Redesigning a nanobody against an XRE family regulator

The target was an XRE family transcriptional regulator from Termititenax aidoneus: MARAEEHYSPDWQVIKAVGQKIKAARLKKKLSIYKLSIYSGLNYVSISRIENGHKNLTVSTLYDLAKGLKVRAAELLV

The starting nanobody, numbered sequentially along its chain: QVQLVESGGGLVQPGGSLRLSCAASGIDGIVLAMGWYRQAPGKQRELVARSIGGDTTEYADSVKGRFTISRDNDKSTVYLQMNSLKPEDTAVYYCNILILSFRVPGQVSSWGQGTQVTVSS

Folding the sequences together gives this model.
């Protein structure tokens, strides 16, 4: 097989690093997790687990967080 | 489907430099990380350098201070500047991209075909 192998399981080290970036963005905006849950429409517990690297992200969740933080989704990861 | 085009490998004398490039195309997701791994004969593949989110970098201890990873976000390209090369850096270097997929829930990781780096003793 000439193609590189694809993997579909989560990379939890990267997920933890991304969660830390989301937490930093929230704190920079001086928002509580509660306020972000209201603005994003996401469950409060889910936000906490995402920030701490204990929950896998989806594209839709990333966009909801970006909306709640009033940033573009790309800015959360770049 | 993501395609990765690696370049920049070759033969170099100890103390020399090389710059690896990896251009990604066909990205069907949001890029979480891009990086370089290497595999020497008889050894397991190991992380060399990884850029997470564009501003966080990780390096293997053996390359810190000598190698620098960078990204060109406009072209979805990652670079590895390798300075002060040593014989023990000889390996096949693989580009890796991790995306948050539009196609399936969660992450998809893809690997390039690799480029040989040989540091002559």
């Amino acid at each position: 097989m000439a193609r590189a192998e694809e993997h579909y399981s989560p990379d939890w080290q990267v997920i933890k690093a991304v969660g830390q970036k989301i937490k930093a963005a929230r704190l920079k905006k001086k928002l509580s997790i509660y306020k972000l849950s209201i603005y994003s429409g996401l469950n409060y517990v889910s936000i906490s687990r995402i920030e701490n690297g204990h929950k896998n992200l989806t594209v839709s969740t990333l966009y909801d967080l970006a909306k709640g933080l009033k940033v573009r989704a790309a800015e959360l990861l770049v | 489907q993501v395609q990765l085009v690696e370049s920049g490998g070759g033969l170099v004398q100890p103390g020399g430099s090389l710059r690896l490039s990896c251009a990604a195309s066909g990205i069907d997701g949001i890029v979480l990380a891009m990086g370089w791994y290497r595999q020497a004969p008889g050894k397991q593949r190991e992380l060399v350098a990884r850029s997470i989110g564009g501003d966080t970098t990780e390096y293997a201890d053996s390359v810190k201070g000598r190698f620098t990873i960078s990204r060109d976000n406009d072209k979805s390209t990652v670079y590895l500047q390798m300075n002060s090369l040593k014989p023990e850096d000889t390996a096949v270097y693989y580009c890796n991209i991790l995306i948050l997929s539009f196609r399936v829930p969660g992450q998809v990781s893809s690997w390039g075909q690799g480029t040989q780096v040989t540091v002559s003793s």

All structures and outcomes here were predicted rather than measured, and real binding may differ.

The first mutant combined G54->E in CDR2 with R103->N in CDR3 and ranked far below the starting design, which remained the incumbent. Binder G54 had grazed target L77 and V78, while R103 had brushed target E6 and Y8. The mutant could not be placed reliably on the target, so neither replacement could be singled out.

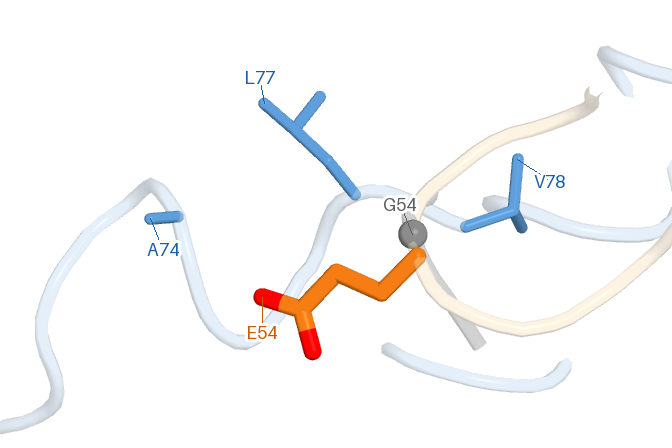
G54->E near target A74, L77 and V78, with the old side chain gray, the new one orange and target residues blue. Each close-up shows one of several predicted models, with close polar atoms joined by dashes; some don't hold up in repeat predictions, and the text doesn't count them.

With P105->G in CDR3, the design scored level with the incumbent and was not kept. The proline had made no consistent contact, whereas glycine, which has the backbone NH that proline lacks, formed a backbone hydrogen bond with target V59. Binder Q107 also gained a hydrogen bond to target N56. Against that, binder I30 left target L62 and binder V104 left target Y8, perhaps cancelling the gains.

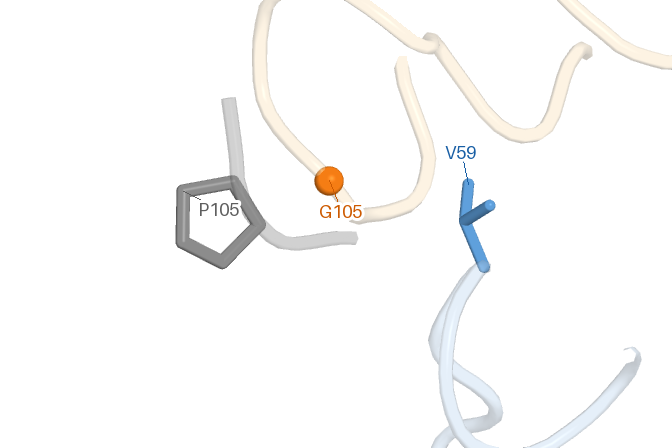
P105->G beside target V59.

Making L32->V in CDR1 together with L98->G and G106->N in CDR3 sent the design far down the ranking. Binder L32 had rested against target V14 and L77, L98 against target D11 and V14, and G106 had just reached target N56 and L57. No dependable complex emerged. Shrinking two leucines around V14 may have stripped away too much hydrophobic surface.

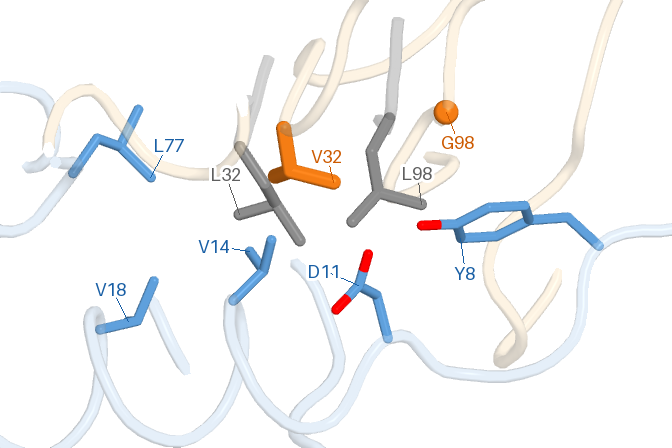
L32->V and L98->G with target Y8, D11, V14, V18 and L77.

The CDR3 replacement L98->I ranked higher and became the incumbent. Leucine had touched target D11 and V14, while isoleucine kept only D11, so the contacts did not explain the gain. Isoleucine branches close to the backbone and may have suited the local conformation better.

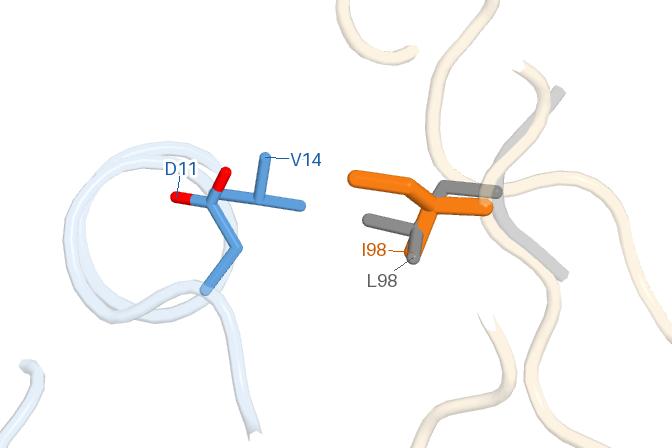
L98->I next to target D11 and V14.

A mutant carrying I30->T in CDR1 and G54->E in CDR2 was expected to be a much weaker binder. Binder I30 had leaned on the helical target residues L62 and Y63, and G54 now had a backbone hydrogen bond to target L77. The mutant's position was uncertain. Threonine offers less hydrophobic surface, and glutamate may fit poorly where glycine approached so closely, though G54->E was never tested alone.

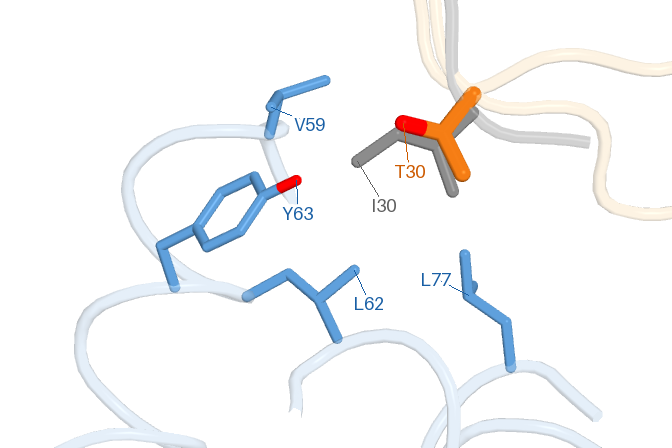
I30->T with target V59, L62, Y63 and L77.

P105->G returned alongside Q107->M, also in CDR3, and the pair scored far above the incumbent and was carried forward. Binder G105 again made the backbone bond to target V59 that proline had lacked. Glutamine 107 had hydrogen-bonded to the backbone of target D11 and lain against I15; methionine nestled against both, plausibly a better match for the nonpolar I15. The gain came even though binder I30 lost target L62 and Y63, and binder L32 lost target L77. Since P105->G had been neutral in the starting design, the methionine or the combination probably mattered.

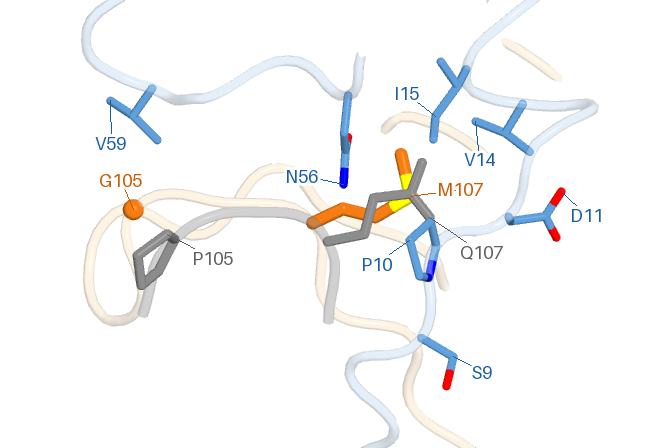
Q107->M and P105->G among target S9, P10, D11, V14, I15, N56 and V59.

R50->K in CDR2, with L100->Y and V108->G in CDR3, ranked far lower. Binder R50 had formed a salt bridge with target D11 and a hydrogen bond to Q13. L100 had sat among target L57, T58, V59 and L62, and V108 against target E6 and Y8. No reliable arrangement was predicted. Lysine has fewer hydrogen-bonding options, tyrosine might crowd the leucine's site and glycine has no side chain, so any of the three could have contributed.

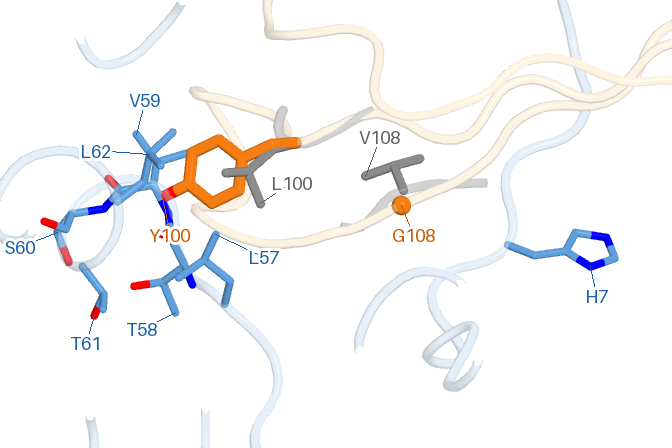
L100->Y and V108->G laid onto the earlier design's pose, with target H7, L57, T58, V59, S60, T61 and L62.

E58->N in CDR2 left the ranking essentially unchanged, and the incumbent stayed. The glutamate had only skimmed target Q13, and asparagine found no lasting partner. The charge at this peripheral position appeared to matter little.

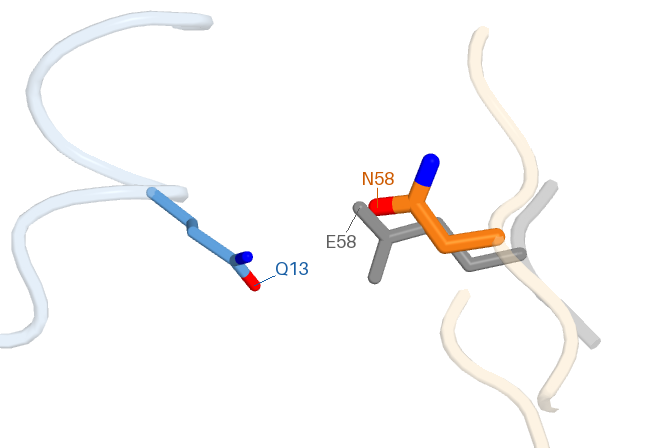
E58->N near target Q13.

The CDR3 mutant R103->H scored far below the incumbent. By this stage binder R103 formed a salt bridge with E6 in the target's strand, and the shorter, mostly neutral histidine made no stable contact. Binder Q1, M107 and S109 also lost contacts with target E6, D11 and H7, respectively. The arginine seemed to help secure this whole stretch.

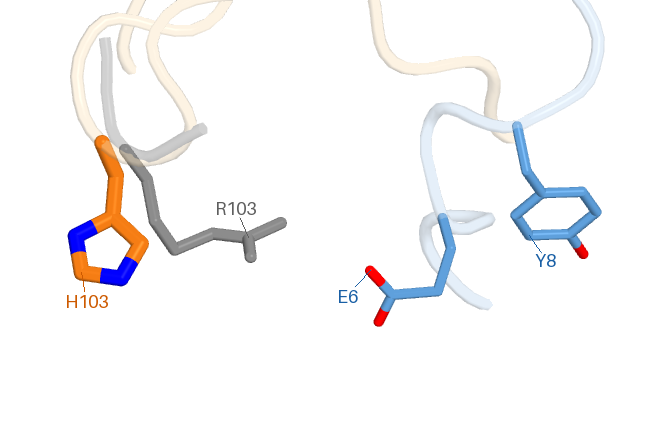
R103->H with target E6 and Y8.

Pairing L32->Q in CDR1 with R103->Y in CDR3 gave a design expected to bind far more weakly. Binder L32 had been tucked against target V14 and V18, and R103 had paired with target E6. The complex could not be modelled with confidence. Glutamine is a polar substitute at a greasy site, and tyrosine cannot make the salt bridge, so both were plausible causes.

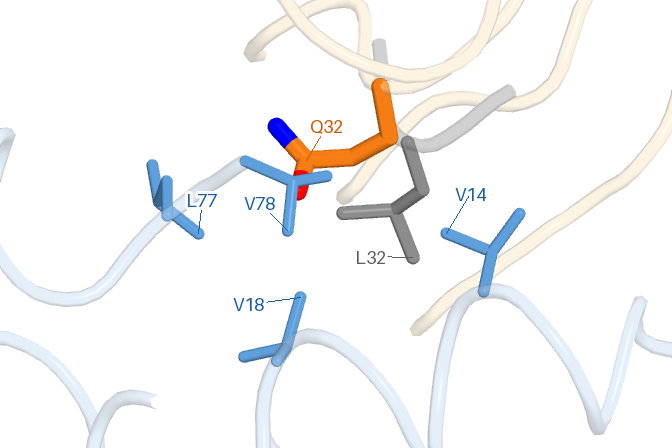
L32->Q with target V14, V18, L77 and V78.

The mutant with D55->E in CDR2 and V104->N in CDR3 ranked lower. Binder D55 had made a salt bridge with target K21, but the longer glutamate only grazed K21 and V78. Binder V104 had pressed against the ring of target Y8, which the polar asparagine hardly reached. Binder I30 regained target L62 and Y63, and L32 regained target L77, apparently without making up for these losses.

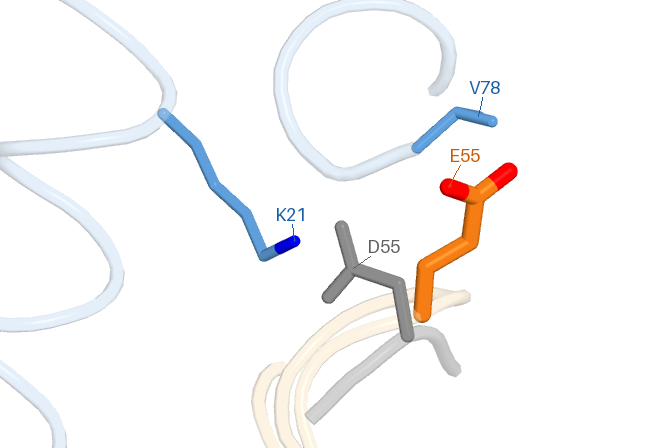
D55->E near target K21 and V78.

Three CDR3 replacements, L100->N, M107->H and V108->N, together scored far below the incumbent. The original side chains had covered target L57, T58, V59 and L62 (from L100), D11 and I15 (from M107), and E6 and Y8 (from V108). The mutant had no trustworthy placement, probably because so much of the loop's hydrophobic surface turned polar at once.

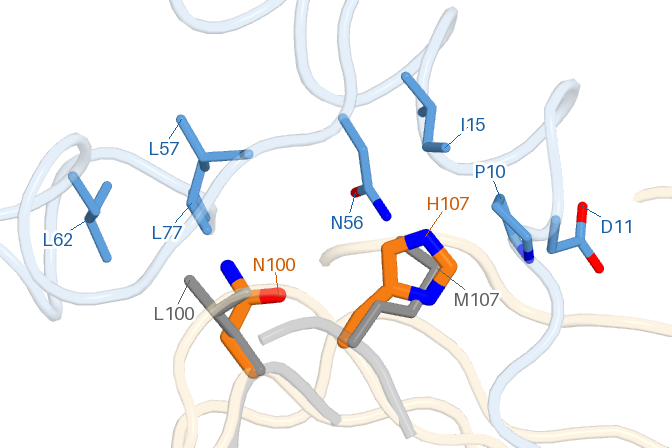
M107->H and L100->N laid onto the earlier design's pose, with target P10, D11, I15, N56, L57, L62 and L77.

On its own, S101->G in CDR3 ranked far lower. Serine and glycine both only brushed target V59, but the surroundings shifted. Binder R103 lost its salt bridge to target E6, G105 its backbone bond to target V59, and S109 its side-on contact with target H7. Binder L32 and G54 gained contacts with target L77, and binder T56 with target K21. The added flexibility may have unsettled the shape of CDR3.

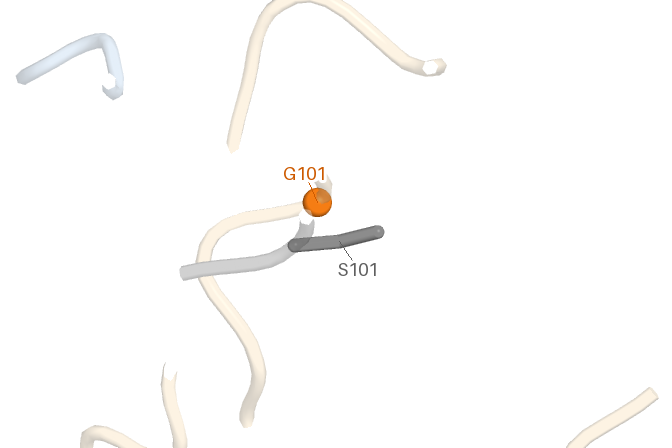
S101->G, with no target residue close enough to be drawn.

A33->M in CDR1 was expected to make a much weaker binder. Alanine had lightly touched target V14, and methionine settled against it more fully. However, binder L32 traded target V14 for L77, while binder V104 lost target Y8 and M107 lost target D11. The larger side chain seemed to gain its contact by displacing others.

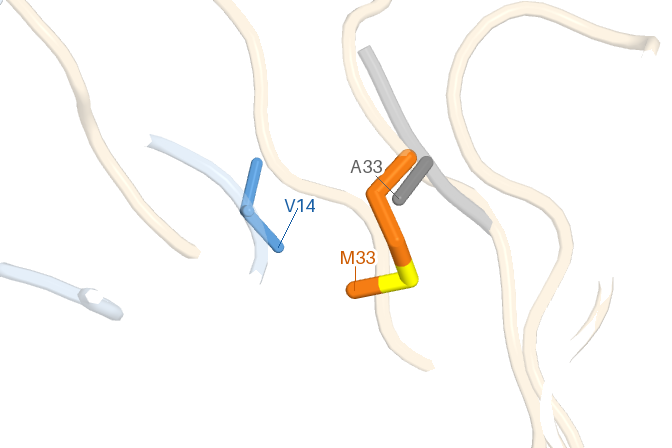
A33->M beside target V14.

I52->F and E58->N in CDR2, with I99->T in CDR3, scored above the incumbent and took its place. Binder I52 had touched only target V14, whereas the broader phenylalanine spanned V14, A17 and V78. Position 58 gave up its faint contact with target Q13, and neither residue at 99 engaged the target consistently. Binder Q1, V2 and I30 picked up target R3, A4 and Y63, respectively, although binder D55 lost its salt bridge to target K21. With E58->N neutral alone, the aromatic ring was the likeliest contributor, but an indirect effect of I99->T remained possible.

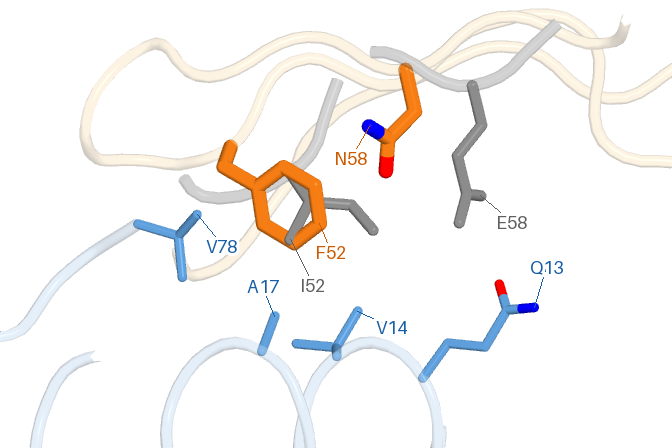
I52->F and E58->N with target Q13, V14, A17 and V78.

The neighbouring CDR1 replacements I30->G and V31->Y ranked far lower. Binder I30 had lain against target Y63 and L77, and glycine kept only a trace of the L77 contact. V31 had merely grazed target L77, while tyrosine leaned on V78 and made a backbone hydrogen bond with it. Binder F52 and T56 lost their packing against target V78, though F52 gained target Q13 and binder L100 gained target L77. The tyrosine may have competed for V78 while the glycine left a gap.

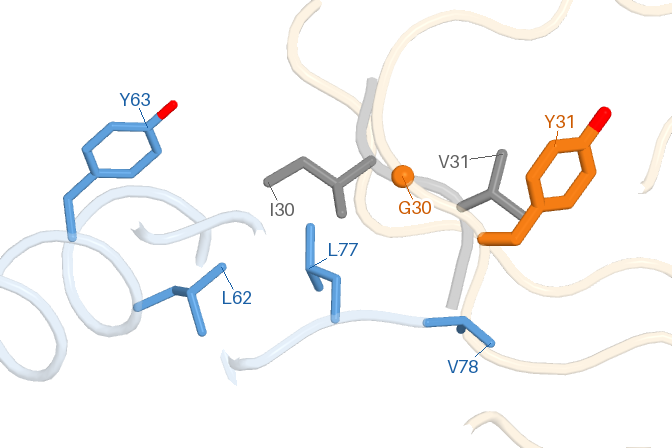
I30->G and V31->Y with target L62, Y63, L77 and V78.

V108->T in CDR3 scored far below the incumbent. Valine had fitted against target E6 and Y8, but threonine, which swaps one methyl group for a hydroxyl, only just reached E6. Binder Q1 also lost target R3, and binder V2 lost both its packing and its backbone bond with target A4. With size nearly unchanged, nonpolar character seemed to be what this position needed.

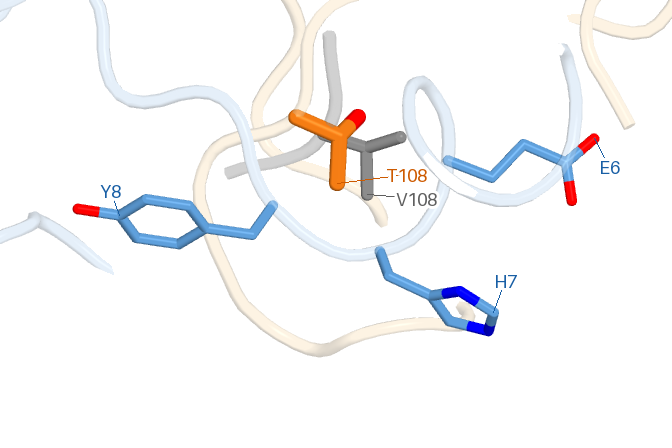
V108->T with target E6, H7 and Y8.

The best design overall carried I52->F, E58->N, L98->I, I99->T, P105->G and Q107->M. It ranked far above the start and had a confidently predicted interface.

Its sequence: QVQLVESGGGLVQPGGSLRLSCAASGIDGIVLAMGWYRQAPGKQRELVARSFGGDTTNYADSVKGRFTISRDNDKSTVYLQMNSLKPEDTAVYYCNIITLSFRVGGMVSSWGQGTQVTVSS

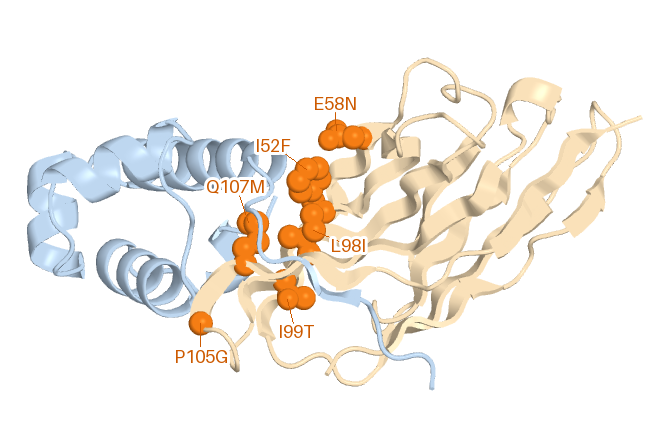
The whole final complex, with the target pale blue, the binder pale orange and side chains that differ from the start as orange spheres.

For this target, the predictions favored a largely hydrophobic CDR3. Binder L100 and F102 covered the patch around target V59, M107 met target P10, D11 and I15, and V108 lay against target E6 and Y8, with isoleucine preferred to leucine at binder position 98. From the other loops, nonpolar I30 met target Y63 and L77, while L32 and the aromatic F52 shared target V14.

Two binder arginines supplied the salt bridges, R50 to target D11 and R103 to target E6. Backbone hydrogen bonds joined binder G105 to target V59 and T56 to target V78, and tied binder V2, L4, S109 and W111 to the target's N-terminal stretch.

The clearest things to avoid, each predicted from a single replacement, were losing the arginine at binder position 103, a polar side chain at 108, glycine at 101 and a bulky one at 33. Evidence from combined replacements also argued, less firmly, against making binder positions 30, 32 and 100 smaller or more polar, and against glutamate at 54.